# Refining an antibody against muconolactone delta-isomerase

The target is muconolactone delta-isomerase from Sphingomonadaceae. The site is an acidic patch formed by a helix, the loop that follows it, neighboring strands and part of a second helix.

Target sequence: MDFMVEMEIGVPPDLDAETLADLTRRERERAVEIFEAGDFFQQVWVVPGQRSRIMICSAADAKELHETFQSLPAFPWCRFKVSPLIGQAPGAPICPVD

Starting antibody Fv: VH: QVQLKQSGPGLVQPSQSLSITCTVSGFIYNNLNVHWVRQSPGKGLEWLGLIALNGYTKYSPAFISRLSISEDNSKSQVFFKMNSLQADDTAIYFCARGPRGGGHASFAYWGQGTSVTVSS VL: DIVMTQSQKFMSTTVGDRVSITCKASQNVDNYLAWYQQKPGQSPKLLIYSASTRYTGVPDRFTGSGSGTDFTLTISNMQSEDLADYFCQQGYGSAPWTFGGGTKLEIK

Co-folded model of the target and the binder:
Amino acid sequence: MDFMVEMEIGVPPDLDAETLADLTRRERERAVEIFEAGDFFQQVWVVPGQRSRIMICSAADAKELHETFQSLPAFPWCRFKVSPLIGQAPGAPICPVD
Amino acid sequence: QVQLKQSGPGLVQPSQSLSITCTVSGFIYNNLNVHWVRQSPGKGLEWLGLIALNGYTKYSPAFISRLSISEDNSKSQVFFKMNSLQADDTAIYFCARGPRGGGHASFAYWGQGTSVTVSS
Amino acid sequence: DIVMTQSQKFMSTTVGDRVSITCKASQNVDNYLAWYQQKPGQSPKLLIYSASTRYTGVPDRFTGSGSGTDFTLTISNMQSEDLADYFCQQGYGSAPWTFGGGTKLEIK
Repeated sequence: MDFMVEMEIGVPPDLDAETLADLTRRERERAVEIFEAGDFFQQVWVVPGQRSRIMICSAADAKELHETFQSLPAFPWCRFKVSPLIGQAPGAPICPVD
Repeated sequence: QVQLKQSGPGLVQPSQSLSITCTVSGFIYNNLNVHWVRQSPGKGLEWLGLIALNGYTKYSPAFISRLSISEDNSKSQVFFKMNSLQADDTAIYFCARGPRGGGHASFAYWGQGTSVTVSS
Repeated sequence: DIVMTQSQKFMSTTVGDRVSITCKASQNVDNYLAWYQQKPGQSPKLLIYSASTRYTGVPDRFTGSGSGTDFTLTISNMQSEDLADYFCQQGYGSAPWTFGGGTKLEIK
């Protein structure tokens, strides 16, 4: 299944610099593992001016999608808005009238 | 359906370079996520390196000094180049790709293989 | 590197039998374990990923089990087309990912 995912992150503002650096390092490492492992991240965009991402993700189902996001160290401070996607055949109307 | 097709020479002289092209078709998002794996009688299956989203590359430490992987997204092609080949580099070289999703490194789609012999 | 060990290089079987192929990792790999089938002159084919998830089109007679360090591929009701080499592969953490040495199924 394919999903459009909007992610925002807001870490606690009172994290000390060492704790924030460690979280950032662990987050980058886990994100790289997911990139390397398979076709989970199909597209990832930075949204200018925001601490956010827009993504196209692939997973077997919503449970696998959720568990993959839970594996990110920063997950407790992320909000995800998930939209499941289905493909549209060529020639189908963009706005279905029925 | 995802398909991987390989091309490149099968016979290589010692100390020469090996070049293989992997052409990927049947995917939607123009994301060339390709791994390279070789198979030899002495060492079996070995992971060599990858290219992933936005051209990110990683190489096995054993090959990092002589391996480069690159892409041309407009042609859906991944290029494998390995320098300074020796006799023990004789193997079948595969390009491979994970299943959609999967959650960990696994390889659902494989090229047909390129049989490479390093003559002595 | 994580060493993947398939202790039996060869196994004899007959059509209709139940066969179990084992794979041991040198350290914990959670359930990040794949199984492949390979016939002579062919590329590997993915059978199982995530230790127990059957890949699309794989017959239900193929069952993967285990977690951590000890894994098993079971073939129930062995068919003649199942005579092949079988490899495990760990997909844990970052590259490099490593393969077992293989187990060849042969006719008894």

Every structure and every effect on binding described here comes from computation, with an interface score standing in for experiment. Numbering is sequential along each chain. Antibody residues are marked VH or VL, and unmarked residues belong to the target. Each variant is built from and compared with the baseline, the best design so far.

## VH K58R

VH Lys58 forms a salt bridge with Glu36. With arginine here, predicted affinity is about the same. The bridge persists with added packing, suggesting that either cation serves. The starting design remains the baseline.

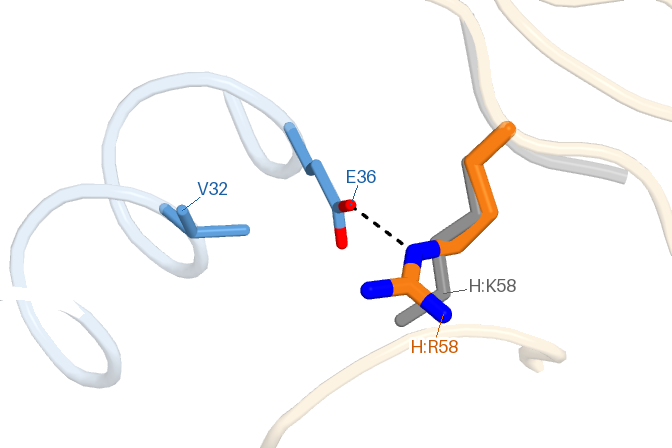
VH K58R beside Val32 and Glu36, with the old side chain gray, the new one orange and target residues blue. Here and below, any dashes link polar atoms that lie close in one sampled model; some don't hold up in repeat predictions, and the text doesn't count them.

## VL W97F

VL Trp97 rests against Glu36. Computed binding holds roughly steady with phenylalanine, and the substitution is not kept. The smaller ring only grazes Glu36, perhaps offset by a new hydrogen bond from VH Asn33 to the Phe35 backbone.

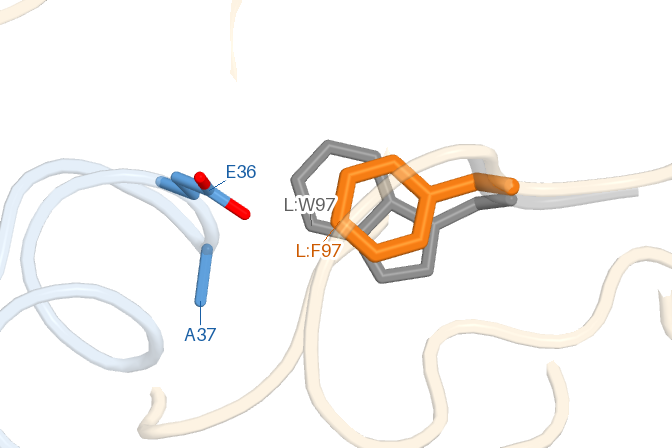
VL W97F with Glu36 and Ala37.

## VH L50K, L53V and Y56L

VH Leu50 and VH Tyr56 lie against Glu36, the tyrosine adding a hydrogen bond, while VH Leu53 contacts Phe35, Gln42 and Gln43. The variant ranks far lower. Its pose is uncertain, but leucine cannot supply the tyrosine's hydrogen bond, one possible cost among several.

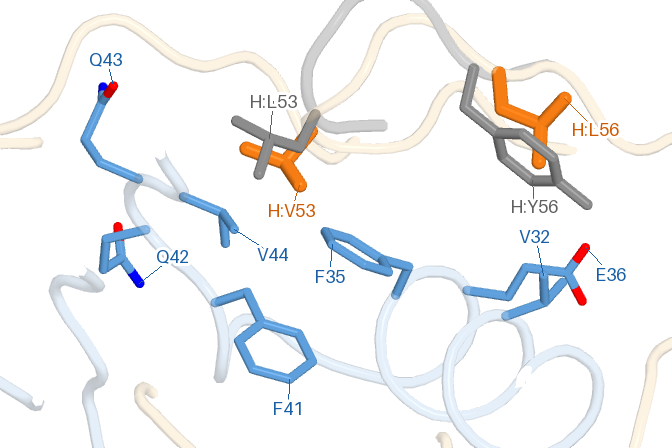
VH L53V and Y56L near Phe35, Glu36, Gln42 and Gln43.

## VH Y56E and G101N

VH Tyr56 hydrogen-bonds to Glu36, and VH Gly101 skims Asp39, Phe40 and nearby residues. The predicted effect is strongly negative. No reliable complex emerges; repulsion from Glu36 and crowding at the former glycine are both plausible.

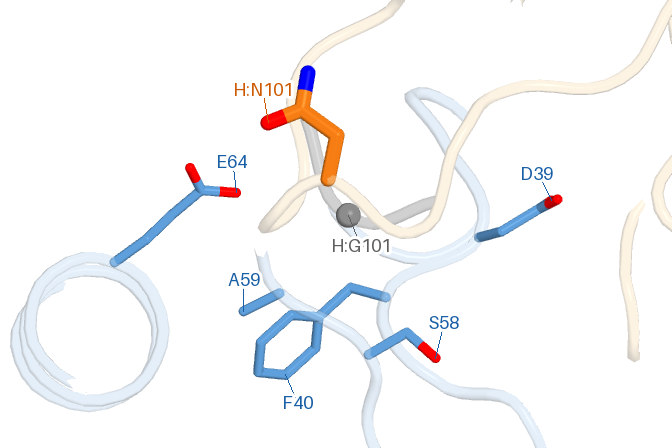
VH G101N among Asp39, Phe40, Ser58, Ala59 and Glu64.

## VH N31S, N33K and A105G

VH Asn31 and VH Asn33 hydrogen-bond to the backbones of Phe41 and Gly38, respectively, and VH Ala105 touches Ala37. This variant roughly ties with the baseline and is set aside. Serine has no stable contact, but lysine preserves the Gly38 bond and glycine forms a backbone hydrogen bond with Ala37, so losses and gains may cancel.

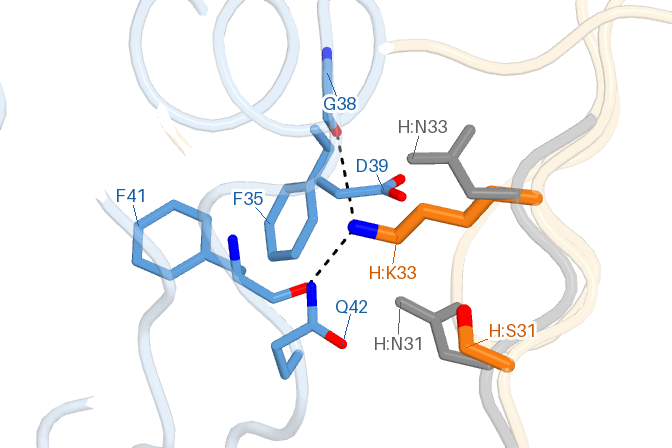
VH N33K and N31S near Gly38, Asp39 and Phe41.

## VH N33D and Y56I, VL W97Y

VH Asn33 bonds to the Gly38 backbone, while VH Tyr56 and VL Trp97 meet Glu36. Computed binding goes down sharply. The contacts cannot be assigned with confidence, though adding a carboxylate near an acidic loop could be costly.

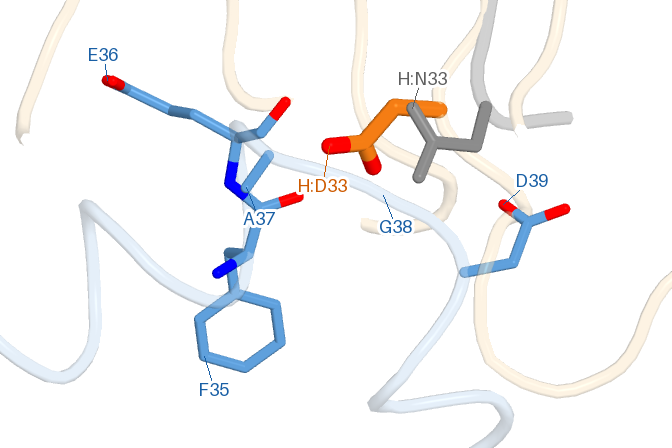
VH N33D, overlaid on the baseline pose, beside the stretch from Phe35 to Asp39.

## VH A52N, H104R and A105H

VH Ala52 brushes Phe35, VH His104 brushes Ala37, and VH Ala105 sits against Ala37. Predicted affinity decreases. Enlarging two alanines may crowd the helix end, but there is no dependable pose to confirm it.

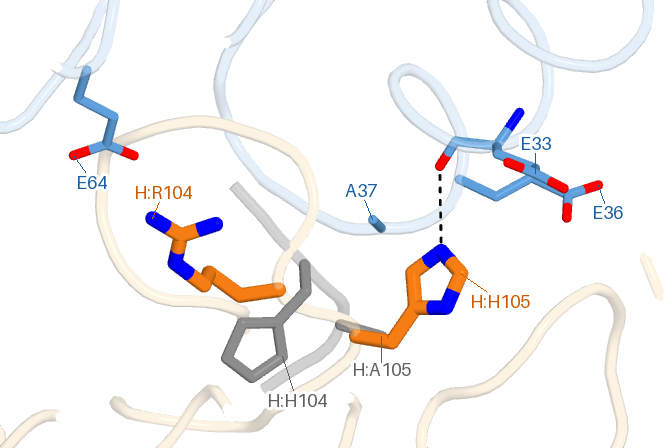
VH H104R and A105H with Glu33, Glu36, Ala37 and Glu64.

## VH R97Y and R100Y, VL S94K

VH Arg97 pairs with Asp39, and VH Arg100 pairs with Asp2 while hydrogen-bonding to Ser58. VL Ser94 hardly reaches Glu33 and Glu36. The variant is far inferior by the score. Its placement is unresolved, but tyrosine can maintain neither salt bridge, a likely penalty on this acidic surface.

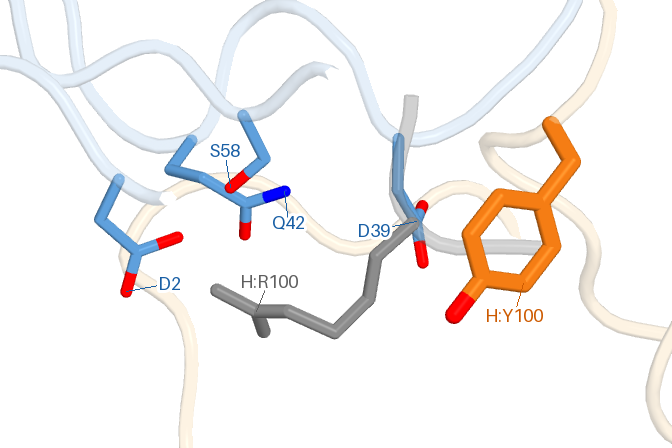
VH R100Y, overlaid on the baseline pose, near Asp2, Asp39, Gln42 and Ser58.

## VH Y29F

VH Tyr29 lies across Asp2, Gln42 and Ile56, with hydrogen bonds to Asp2 and, through its backbone, Gln43. The predicted effect is about neutral, leaving the baseline in place. Phenylalanine keeps the packing without those bonds, suggesting that the hydroxyl is dispensable.

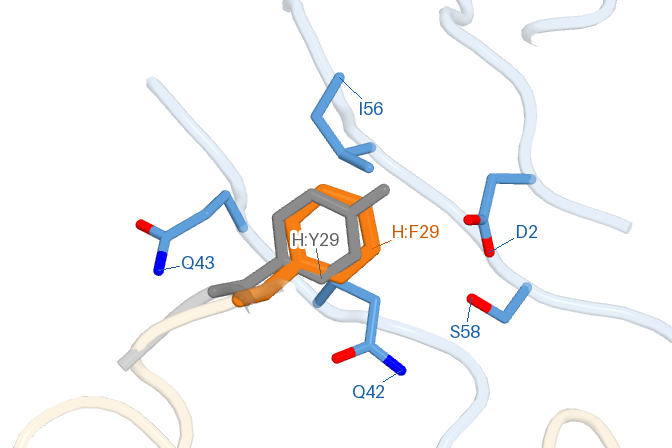
VH Y29F with Asp2, Gln42, Gln43 and Ile56.

## VH Y56N, H104R and A105V

VH Tyr56 engages Glu36, while Ala37 meets VH Ala105 and, faintly, VH His104. Predicted affinity decreases steeply, and no trustworthy pose results. Losing the tyrosine is again a suspect, although the accompanying substitutions could also be responsible.

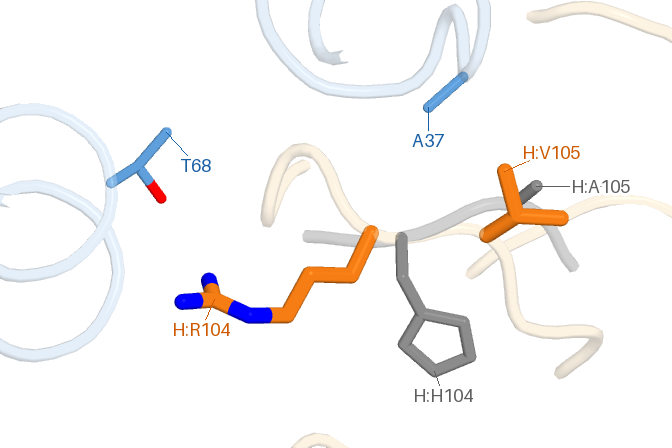
VH H104R and A105V near Ala37 and Thr68.

## VH Y56F and R97K

VH Tyr56 offers its hydroxyl to Glu36, and VH Arg97 forms a salt bridge with Asp39. The pair ranks lower. Lysine retains the bridge and phenylalanine the packing, but the Glu36 hydrogen bond disappears, and VH Leu53 loses contact with Gln42 and Gln43. The hydroxyl may matter here, though it is not tested alone.

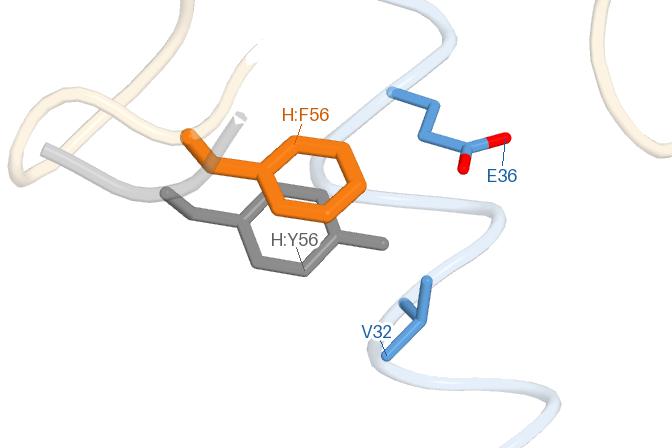
VH Y56F beside Val32 and Glu36.

## VH N33A

VH Asn33 hydrogen-bonds to the Gly38 backbone. With alanine, computed binding goes down. The methyl group only skims Phe35 and Glu36, and contacts shift elsewhere. Since lysine was tolerated in an earlier combination, the position seems to favor a hydrogen-bond donor long enough to reach the target loop.

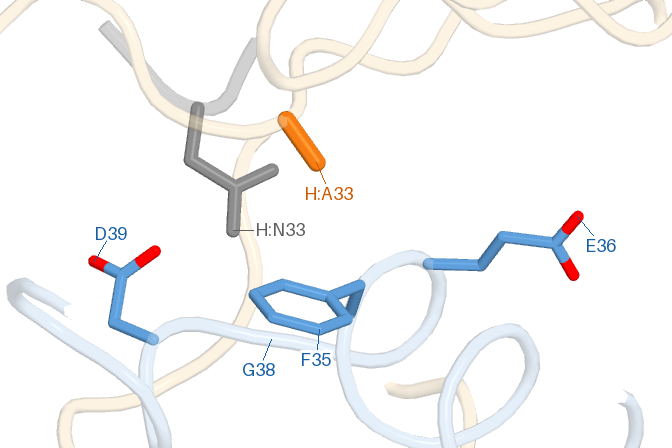
VH N33A with Phe35, Glu36, Gly38 and Asp39.

## VH Y29F, K58R and G98F

VH Tyr29 covers Asp2, Gln42 and Ile56, VH Lys58 pairs with Glu36, and VH Gly98 scarcely meets Asp39. Predicted affinity increases, and all three substitutions enter the baseline.

VH Phe98 now lies against Ala37 and Gly38. Backbone hydrogen bonds form from VH Gly101 to Phe40 and from VH His104 to Ala37, while VH Asn33 trades its Gly38 bond for contact with Asp39. The other two substitutions were neutral alone, so VH G98F is the likeliest contributor, though they may cooperate.

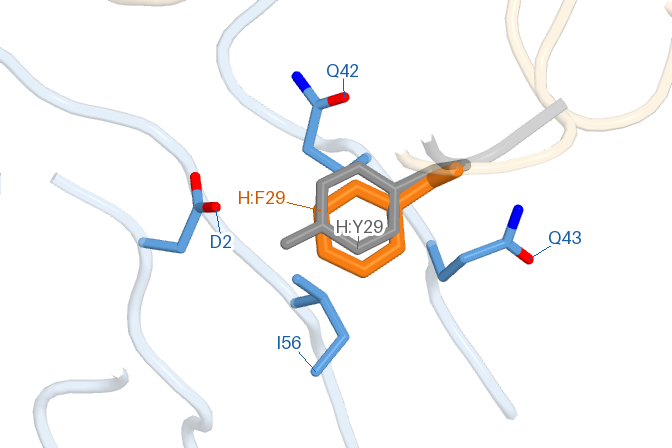
VH Y29F against Asp2, Gln42, Gln43 and Ile56.

## VH F98S

VH Phe98 covers Ala37 and Gly38. Serine is inferior by the score, so phenylalanine stays. The serine hydrogen-bonds to the Ala37 backbone, but the ring's packing is lost, as is a backbone bond between VH Gly101 and Asp39. Covering this loop appears more valuable than adding a small polar contact.

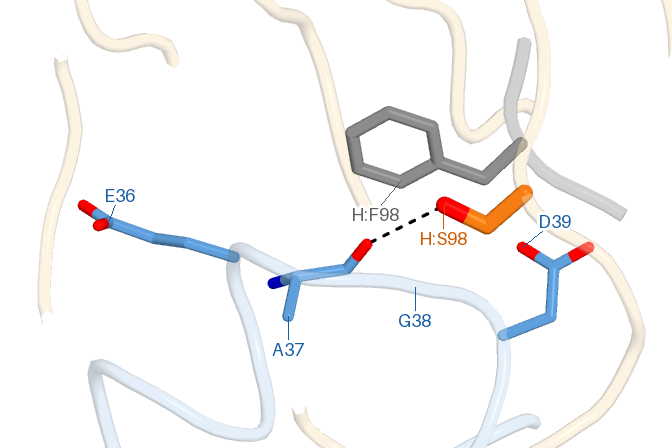
VH F98S beside Glu36, Ala37, Gly38 and Asp39.

## VH A52L

VH Ala52 makes only glancing contact with Phe35. The predicted effect of leucine is positive, and it joins the baseline. It reaches both Phe35 and Glu36, and VL Ser94 also settles against Glu36. The longer hydrophobic side chain probably fills spare room beside the helix.

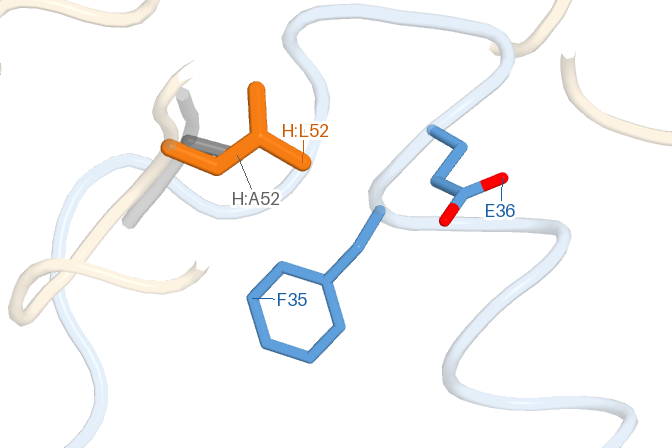
VH A52L with Phe35 and Glu36.

## VL G93R and W97F

VL Gly93 grazes Glu33 and Ala37, while VL Trp97 now contacts Glu36 and Ala37. Computed binding goes up, and both substitutions are carried forward. Arginine lies against Glu33 and forms a salt bridge with it, while phenylalanine keeps the tryptophan's contacts. VL W97F was neutral in the starting design, which makes the new charge pair the more likely explanation.

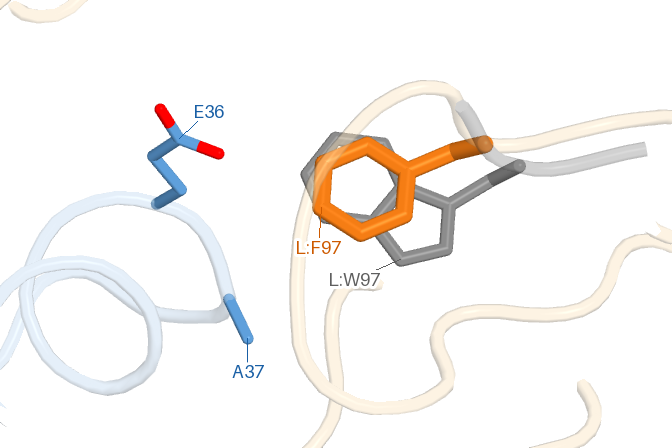
VL W97F next to Glu36 and Ala37.

## VH I28P and H104R, VL A95P

VH Ile28 lightly touches Gln42, VH His104 has little contact with Ala37 in this baseline, and the VL Ala95 backbone hydrogen-bonds to Glu36. The variant ranks higher and becomes the baseline.

VH Arg104 forms a salt bridge with Glu64, VL Pro95 replaces the hydrogen bond with packing against Glu36, and VH Pro28 stays peripheral. Charge pairing and loop stiffening could both help, but their shares are unknown. VH H104R also appeared in two lower-ranking combinations, so its surroundings may matter.

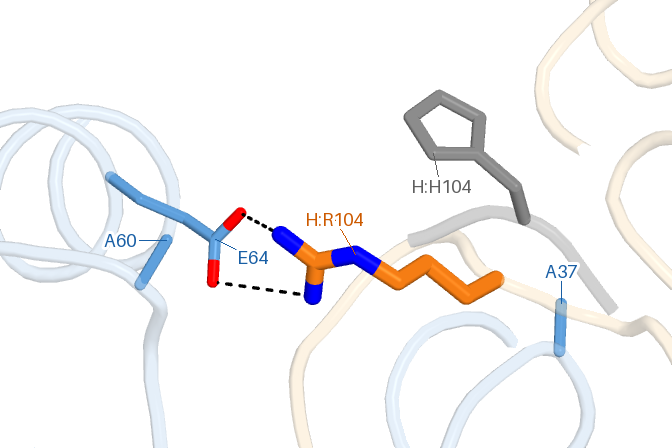
VH H104R near Ala37, Ala60 and Glu64.

## The resulting design

The last variant is the best overall and ranks far higher than the start, with a confidently predicted interface. It carries VH I28P, Y29F, A52L, K58R, G98F and H104R, plus VL G93R, A95P and W97F.

Final sequence: VH: QVQLKQSGPGLVQPSQSLSITCTVSGFPFNNLNVHWVRQSPGKGLEWLGLILLNGYTRYSPAFISRLSISEDNSKSQVFFKMNSLQADDTAIYFCARFPRGGGRASFAYWGQGTSVTVSS VL: DIVMTQSQKFMSTTVGDRVSITCKASQNVDNYLAWYQQKPGQSPKLLIYSASTRYTGVPDRFTGSGSGTDFTLTISNMQSEDLADYFCQQGYRSPPFTFGGGTKLEIK

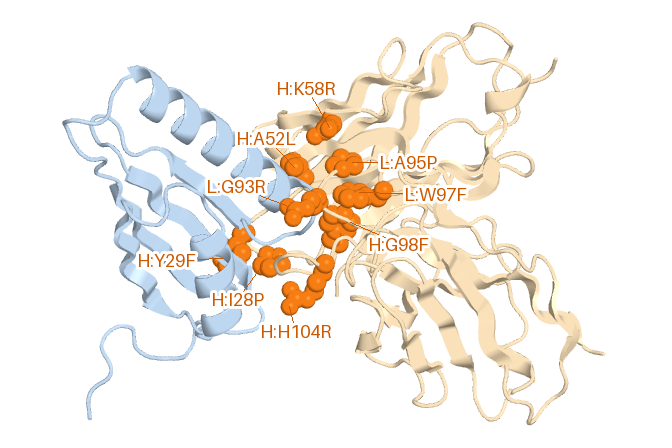
The final complex, with the target pale blue, the antibody pale orange and the substituted side chains as orange spheres.

## What this target wants from a binder

The predictions favor positive side chains placed opposite the target's carboxylates: VH Arg58 at Glu36, VH Arg97 at Asp39, VH Arg100 at Asp2, VH Arg104 at Glu64 and VL Arg93 at Glu33. Lysine does about as well at VH position 58 in the starting design.

They also favor hydrophobic cover over the helix end and its loop. Glu36 is the hub, enclosed by VH Leu50, VH Leu52, VH Tyr56, VL Pro95 and VL Phe97. Single substitutions give the clearest support to leucine at VH position 52, an aromatic ring at VH position 98 and a polar side chain that reaches the loop from VH position 33. Either tested aromatic serves at VH position 29 and VL position 97.

The predictions argue against shrinking VH Asn33 or VH Phe98. More tentatively, because the evidence comes from combinations, they discourage replacing VH Tyr56, removing the arginines that pair with aspartates, enlarging VH Gly101 or VH Ala105, and bringing negative charge to this acidic site.